# Nanobody recognition of a Bacteroidales ParE protein

The target is the plasmid stabilization system protein ParE from Bacteroidales. Its binding site combines an exposed strand near the N-terminus with a neighbouring helical face rich in acidic and hydrophobic side chains.

Target sequence: MKIKFLIAAEEHLEDIYNSIAGTNEHAAVRLYNDFLDEIDRLRDFPLMAAVEPVLINEPQIFRGLIVKHNYKVIYYIKGDTVYIAAIWDCRQDPKTNRKKIK

Starting nanobody: EVQLQASGGGLVQAGGSLRLSCAASGSIIRIEYSAWYRQSPGKERELVAKSGRGGITYADSVKGRFTISNDAAKNTVDLQMNSLKPEDTAVYYCNARLREEGSPPDELDLVWGQGTQVTVSS

Here is the predicted structure of the unmutated complex.
Amino acid sequence: MKIKFLIAAEEHLEDIYNSIAGTNEHAAVRLYNDFLDEIDRLRDFPLMAAVEPVLINEPQIFRGLIVKHNYKVIYYIKGDTVYIAAIWDCRQDPKTNRKKIK
Amino acid sequence: EVQLQASGGGLVQAGGSLRLSCAASGSIIRIEYSAWYRQSPGKERELVAKSGRGGITYADSVKGRFTISNDAAKNTVDLQMNSLKPEDTAVYYCNARLREEGSPPDELDLVWGQGTQVTVSS
Repeated sequence: MKIKFLIAAEEHLEDIYNSIAGTNEHAAVRLYNDFLDEIDRLRDFPLMAAVEPVLINEPQIFRGLIVKHNYKVIYYIKGDTVYIAAIWDCRQDPKTNRKKIK
Repeated sequence: EVQLQASGGGLVQAGGSLRLSCAASGSIIRIEYSAWYRQSPGKERELVAKSGRGGITYADSVKGRFTISNDAAKNTVDLQMNSLKPEDTAVYYCNARLREEGSPPDELDLVWGQGTQVTVSS
């Protein structure tokens, strides 16, 4: 499978990195690596994450890949490509996370 | 398919310099986000430098010694490594999020280059 980032998802990942790096760069680097490692596994296992129930009524079938307990990589599959659509911090208000899709 | 080709690794004495280069091949509009990582045997891969819309970030261990840069005309991502130490010995990997020709402007391909060995002798 190919992997593509929607630009919004890249910006979400950068924001998460920067918010942690200000106090603990080693933790930020570790988390950033964990995101990329888990996302890269979707090349071989695109269906490994469950369908995201919060997004069931959306035009795409979104899946939520859990990273380090508190984060979800929100993605969908189209043709031979996995699209990374958003990164959610599950400790935040669900309404805030839902706005990150589009 | 878009691919990244890494080059410039090798053997160097401590205090020396190397320039790593990572060239994108295929129908590329531009590189939007880029990074260099390194991995020593038995250790986790670590971020060395990244560049994107939010600016440039370096790992503390390389600040002031390494410089990441892009060449838009050649579609390359470079890492200038100065004042090299034995601790910098690792396999270096480039990574990019890039726009491919014919793709929607909000979609970025995630691409890894192959590793290039850097060995710094004392």

Numbering is sequential along each chain and follows no antibody scheme. All structures and outcomes here are computed by a model rather than measured in a laboratory.

Initially, the nanobody's CDR3 pairs with the target strand: the backbones of D106, L108 and L110 hydrogen-bond to target I7, F5 and I3, respectively. CDR1, CDR2 and the framework cover the helices. Mutations are always in the nanobody, and each variant is compared with the template, the best design so far.

## 1. S103N + L108P

On first assessment, S103N + L108P is predicted to hurt binding severely. The model cannot place the variant reliably. In the template, S103 hydrogen-bonds to target K4, while L108 pairs with target F5 and rests against I7. Proline lacks an amide hydrogen and plausibly disrupts this pairing, although its effect is not isolated.

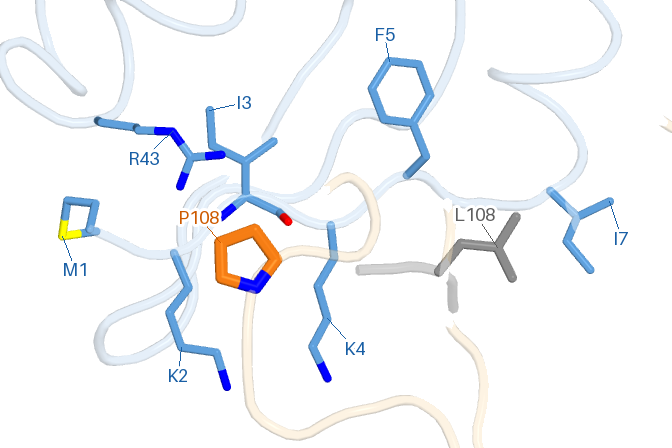
L108P, overlaid on the template's pose near target K4, F5 and I7, with the old side chain gray, the new one orange and target residues blue. Dashes in these pictures mark polar contacts in a single prediction; a bond that most other predictions lack is treated as absent in the text.

## 2. Y33H + R97K + P105I + L108Y

Y33H + R97K + P105I + L108Y also appears, in the model, to weaken binding greatly. No dependable pose emerges. The template's R97 lies against target F5, forms a salt bridge with E10 and hydrogen-bonds to Y32. Lysine keeps the charge but has less reach, and tyrosine may crowd position 108; neither explanation can be checked here.

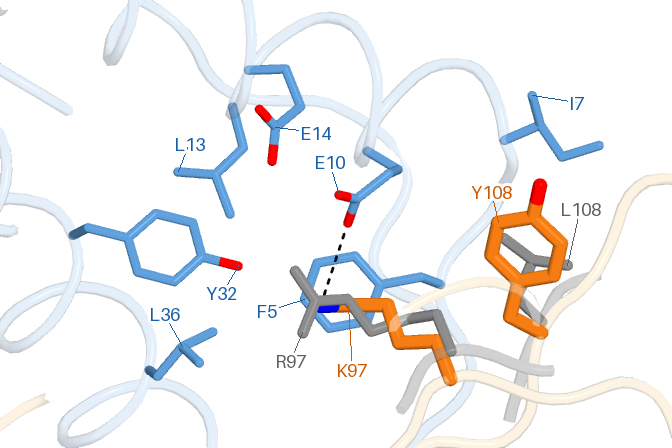
R97K and L108Y near target F5, I7, E10 and Y32.

## 3. Y33M + K50R + R53K + R97Y

As a variant of the template, Y33M + K50R + R53K + R97Y is a much weaker predicted binder. Y97 still reaches target F5 and Y32 but cannot form the salt bridge to E10, and M33 only grazes that glutamate. R50 loses the bridge to target E14, whereas K53 keeps the one to E11. CDR3 also unpairs from target I3, so the damage is probably distributed.

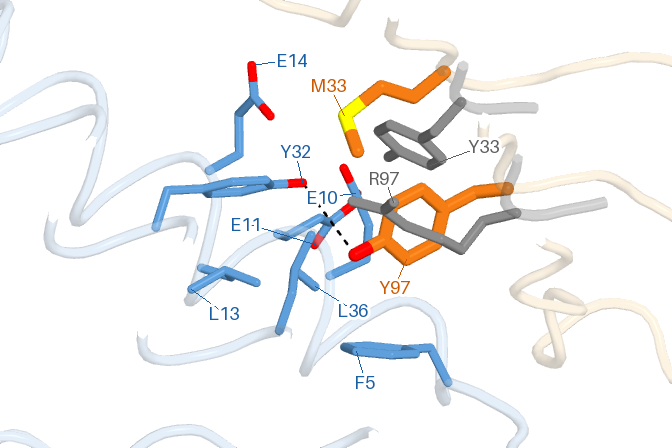
R97Y and Y33M near target F5, E10, E14 and Y32.

## 4. Y58I + P105A

Against the template, Y58I + P105A is about equivalent in predicted binding. Before and after, position 58 only brushes target E25, and position 105 target I7. Both seem too peripheral for these changes to matter, and the template is retained.

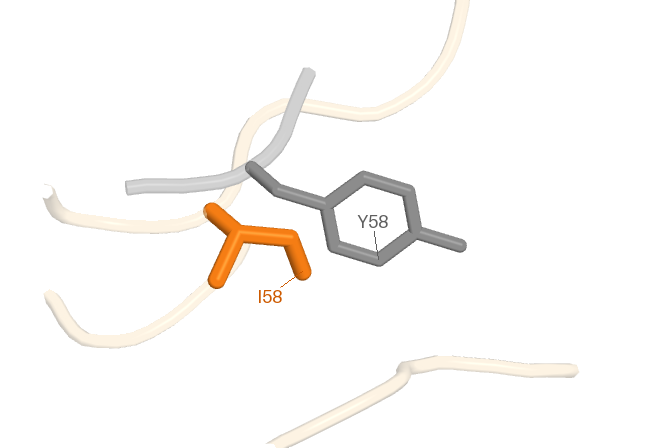
Y58I, with no target residue close enough to be drawn.

## 5. S103D + L110G

The likely effect of S103D + L110G is weaker predicted binding. D103 converts a hydrogen bond with target K4 into a salt bridge. G110 keeps its backbone bonds to target I3 and R43 but has no side chain to cover I3 and F5, a loss that may outweigh the new charge pair.

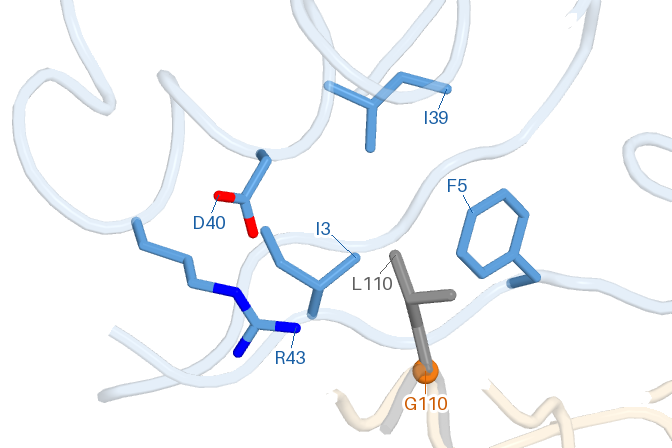
L110G near target I3, F5 and R43.

## 6. S103P + P105S + L108P + D109L

A first look at S103P + P105S + L108P + D109L predicts a large loss of binding. Its position on the target is unresolved. P103 and L109 cannot make their predecessors' polar contacts with target K4, and proline again occupies a strand-pairing position, as in variant 1.

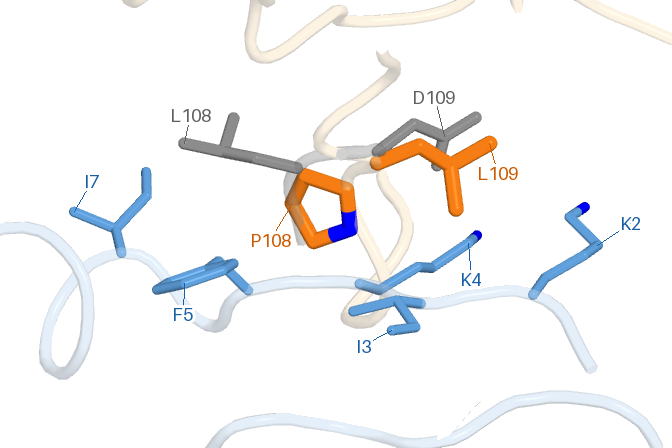
L108P and D109L, overlaid on the template's pose beside target K4, F5 and I7.

## 7. K50F + R97Y + E100Q + D106W

K50F + R97Y + E100Q + D106W seems, by prediction, to harm binding greatly. The model settles on no convincing complex. Aromatic rings replace the cations that paired with target E14 and E10, which should suit this acidic helix poorly, though the bulky W106 could also contribute.

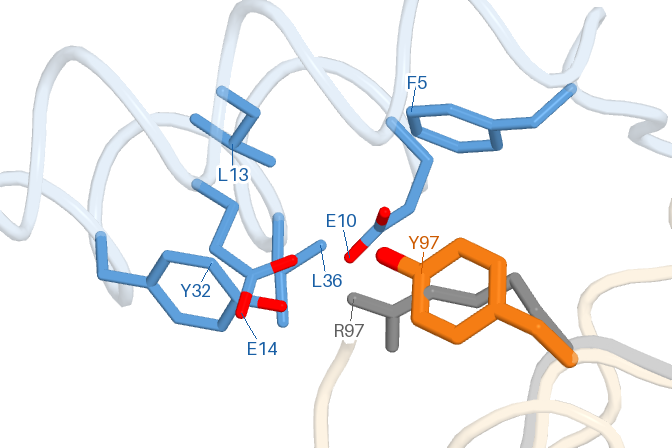
R97Y near target F5, E10 and Y32.

## 8. T57G + D109E

Relative to the template, T57G + D109E is a stronger predicted binder. Both positions nevertheless lose contact: G57 largely releases target Y17, and E109 gives up the salt bridge to target K4. Elsewhere, the G54 backbone gains hydrogen bonds to target E14 and N18, and L47 meets target Y32. Glycine may let CDR2 settle closer to the helix. This variant becomes the template.

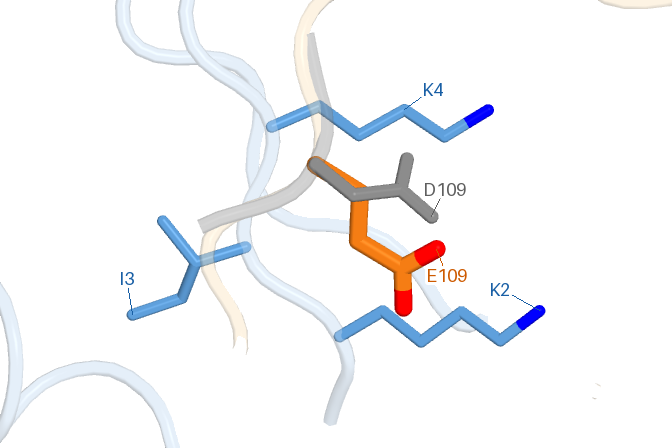
D109E beside target K2, I3 and K4.

## 9. G54S + L110F

Compared with the new template, G54S + L110F is weaker in predicted binding. S54 still hydrogen-bonds to target E14 and N18, though no longer through its backbone. F110 keeps leucine's contacts and extends to target L36 and D40. The contacts do not explain the decline, although a rigid ring may fit this space poorly.

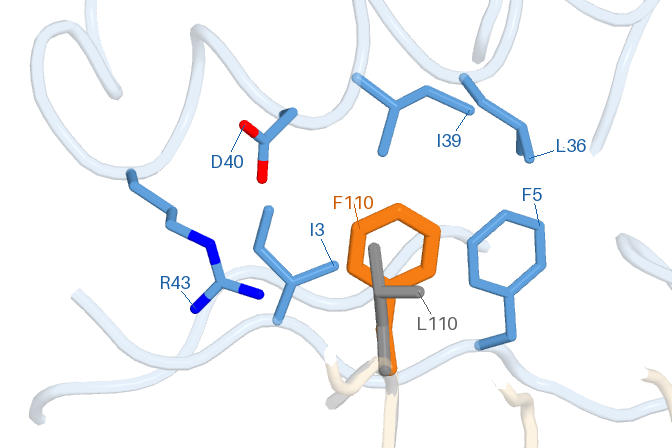
L110F among target I3, F5, L36 and D40.

## 10. Y33R + G57N + S103L + D106H

The expected effect of Y33R + G57N + S103L + D106H is that binding weakens. R33 gains a salt bridge to target E14, but K50 and G54 lose their bonds to it, suggesting an exchange of partners with no net benefit. N57 restores contact with target Y17, while L103 and H106 behave much like their predecessors.

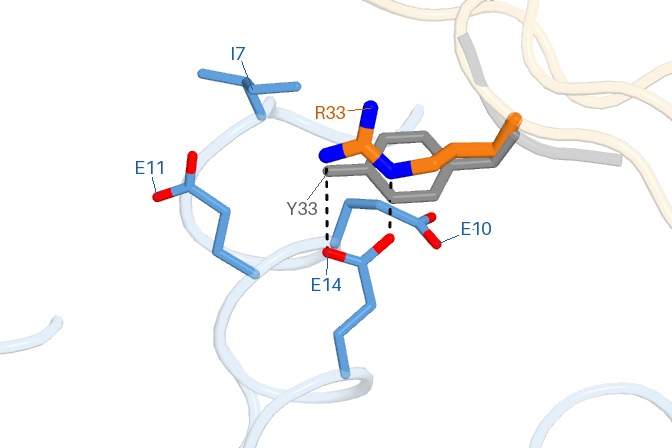
Y33R near target E10, E11 and E14.

## 11. Y33N + Y58K

On initial assessment, Y33N + Y58K is predicted to be roughly binding-neutral. The shorter N33 trades contact with target E14 for a hydrogen bond to E10, and K58 remains peripheral. A smaller polar residue thus appears tolerable at position 33. The template is unchanged.

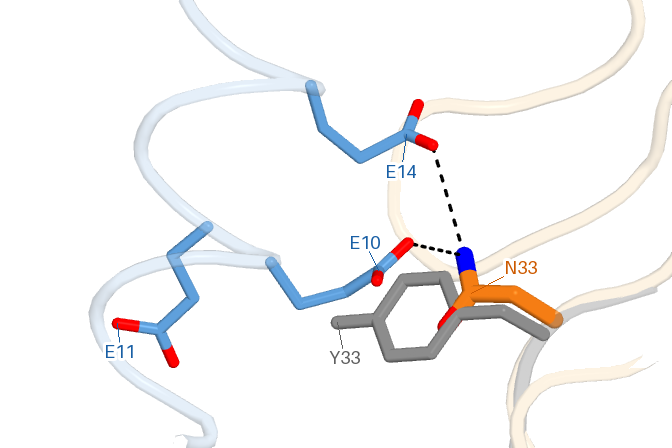
Y33N near target E10 and E14.

## 12. A59I + R97Y + D106F + E107A

A59I + R97Y + D106F + E107A appears to reduce modelled binding sharply. Y97 loses the salt bridge to target E10, F106 the backbone bond to target I7, and A107 the salt bridge to target K4; I59 stays marginal. R53 and E100 take up the vacated charges, apparently without compensating.

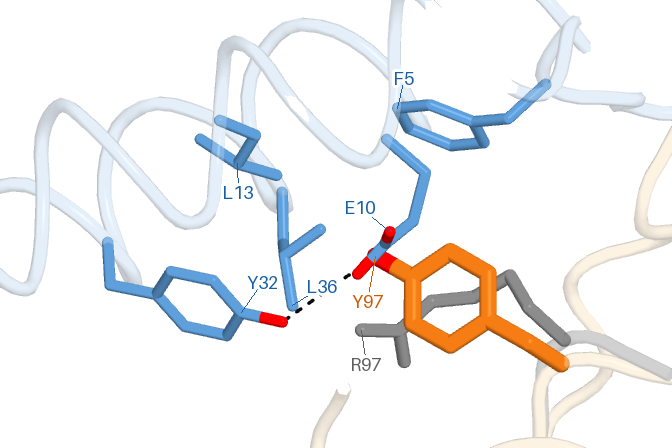
R97Y near target F5, E10, Y32 and L36.

## 13. K50L + Y58F

As a derivative of the template, K50L + Y58F is a weaker predicted binder. L50 still lies against target Y17 and Y32 but cannot pair with E14, and G54 loses its bond to target N18. Since position 58 has tolerated other changes, the loss of lysine is the likelier cause.

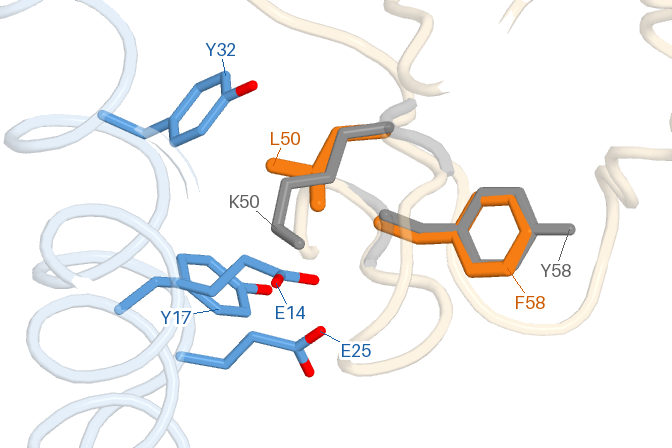
K50L and Y58F with target E14, Y17, E25 and Y32.

## 14. I29K + E32Y + G54R + L110D

Set against the template, I29K + E32Y + G54R + L110D is far weaker in predicted binding. Yet Y32 of the nanobody reaches target I7, R54 forms salt bridges with target E11 and D15, and D110 forms one with target R43; K29 makes no lasting contact. Placing a carboxylate against hydrophobic target I3 and F5 may cost more than these gains return.

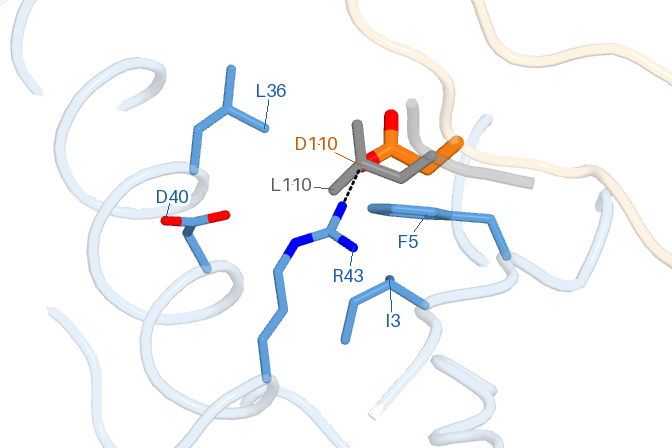
L110D among target I3, F5, D40 and R43.

## 15. E109D + L110M

E109D + L110M is expected to leave binding about the same. D109 restores the salt bridge to target K4. M110 still covers target I3 and F5 and reaches D40, but loses the backbone bond to R43. Methionine appears an acceptable substitute for leucine, although neither mutation is carried forward from this variant.

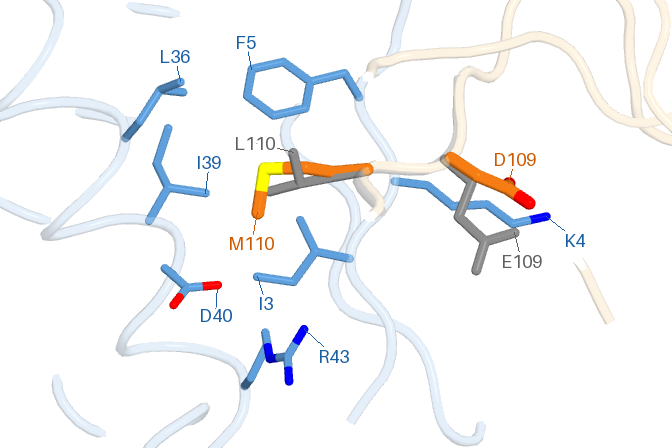
L110M and E109D near target I3, K4, F5 and D40.

## 16. Y58D + R97F + L108I + E109W

At first pass, Y58D + R97F + L108I + E109W is predicted to impair binding severely. I108 keeps the strand pairing, W109 lies against target K2 and K4, and D58 stays peripheral. F97, however, bonds to neither target E10 nor Y32. Every variant lacking R97 has fared much worse, which implicates this residue without isolating it.

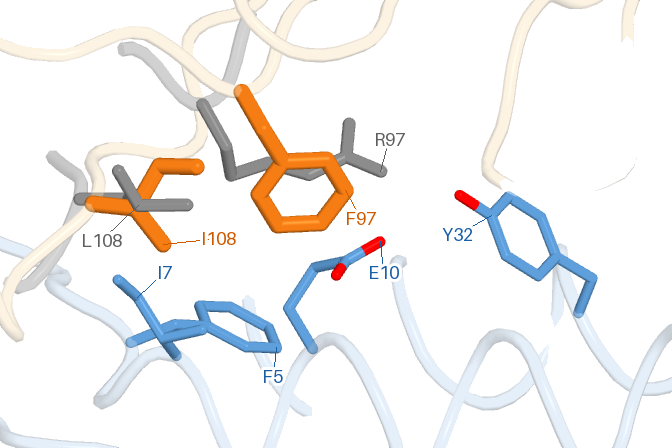
L108I and R97F near target F5, I7, E10 and Y32.

## 17. R30G + G54T + E109V + L110M

R30G + G54T + E109V + L110M appears to strengthen predicted binding. T54 hydrogen-bonds to target E14 and N18 and sits against E14, which gains bonds from Y33 and R53 while losing its salt bridge with K50. V109, well suited to a strand, contacts target K2 and K4. M110 adds contact with target D40 while keeping the bond to R43, and position 30 remains outside the interface. No single mutation can be credited, and all are carried forward.

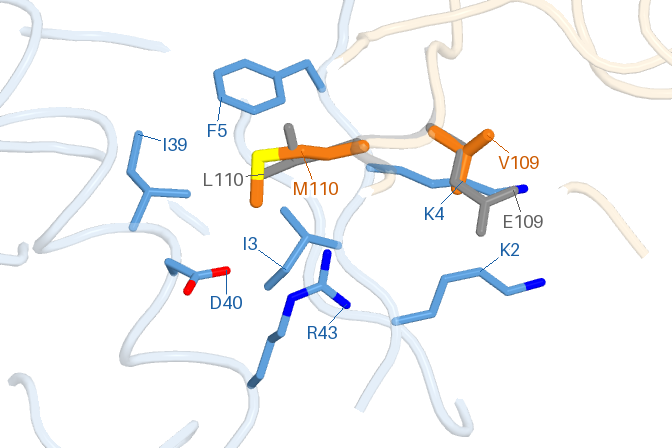
L110M and E109V near target K2, I3, K4, F5 and D40.

## What the target asks of a binder

The best design is variant 17, carrying R30G + G54T + T57G + D109V + L110M relative to the start. Its interface is confidently modelled, and its predicted binding is far stronger than that of the starting nanobody.

Final nanobody: EVQLQASGGGLVQAGGSLRLSCAASGSIIGIEYSAWYRQSPGKERELVAKSGRTGIGYADSVKGRFTISNDAAKNTVDLQMNSLKPEDTAVYYCNARLREEGSPPDELVMVWGQGTQVTVSS

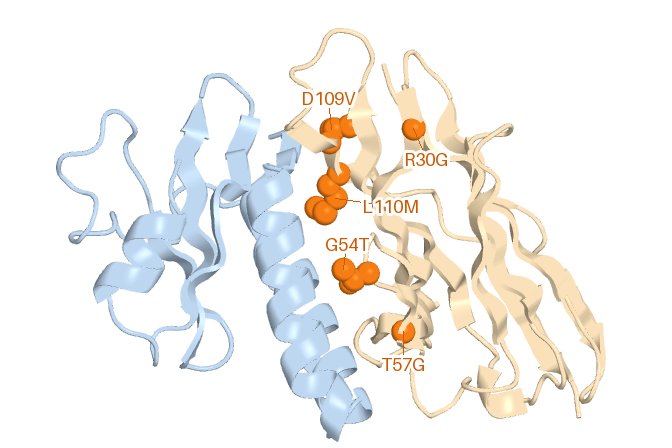
The final complex, with the target pale blue, the nanobody pale orange and side chains that differ from the start as orange spheres.

The predictions favor intact strand pairing through nanobody positions 106, 108 and 110, with leucine at 108 and leucine or methionine at 110 to cover target I3 and F5. Position 109 needs no charge, since valine serves there while E100 and E107 engage target K4.

On the helices, they favor R97 for target E10 and Y32, R53 for target E11, and a CDR2 with glycine at 57 and threonine at 54 to engage target E14 and N18. K50 is preferred against target Y17 and Y32, even though its salt bridge proves dispensable. Framework residues Y37, R45, L47 and W112 complete the interface, while position 58 appears permissive.

Because mutations were always made together, the cautions remain inferences: avoid replacing R97, placing proline at 108, or giving position 110 glycine, an aromatic ring or a negative charge. Extra salt bridges alone do not ensure stronger predicted binding.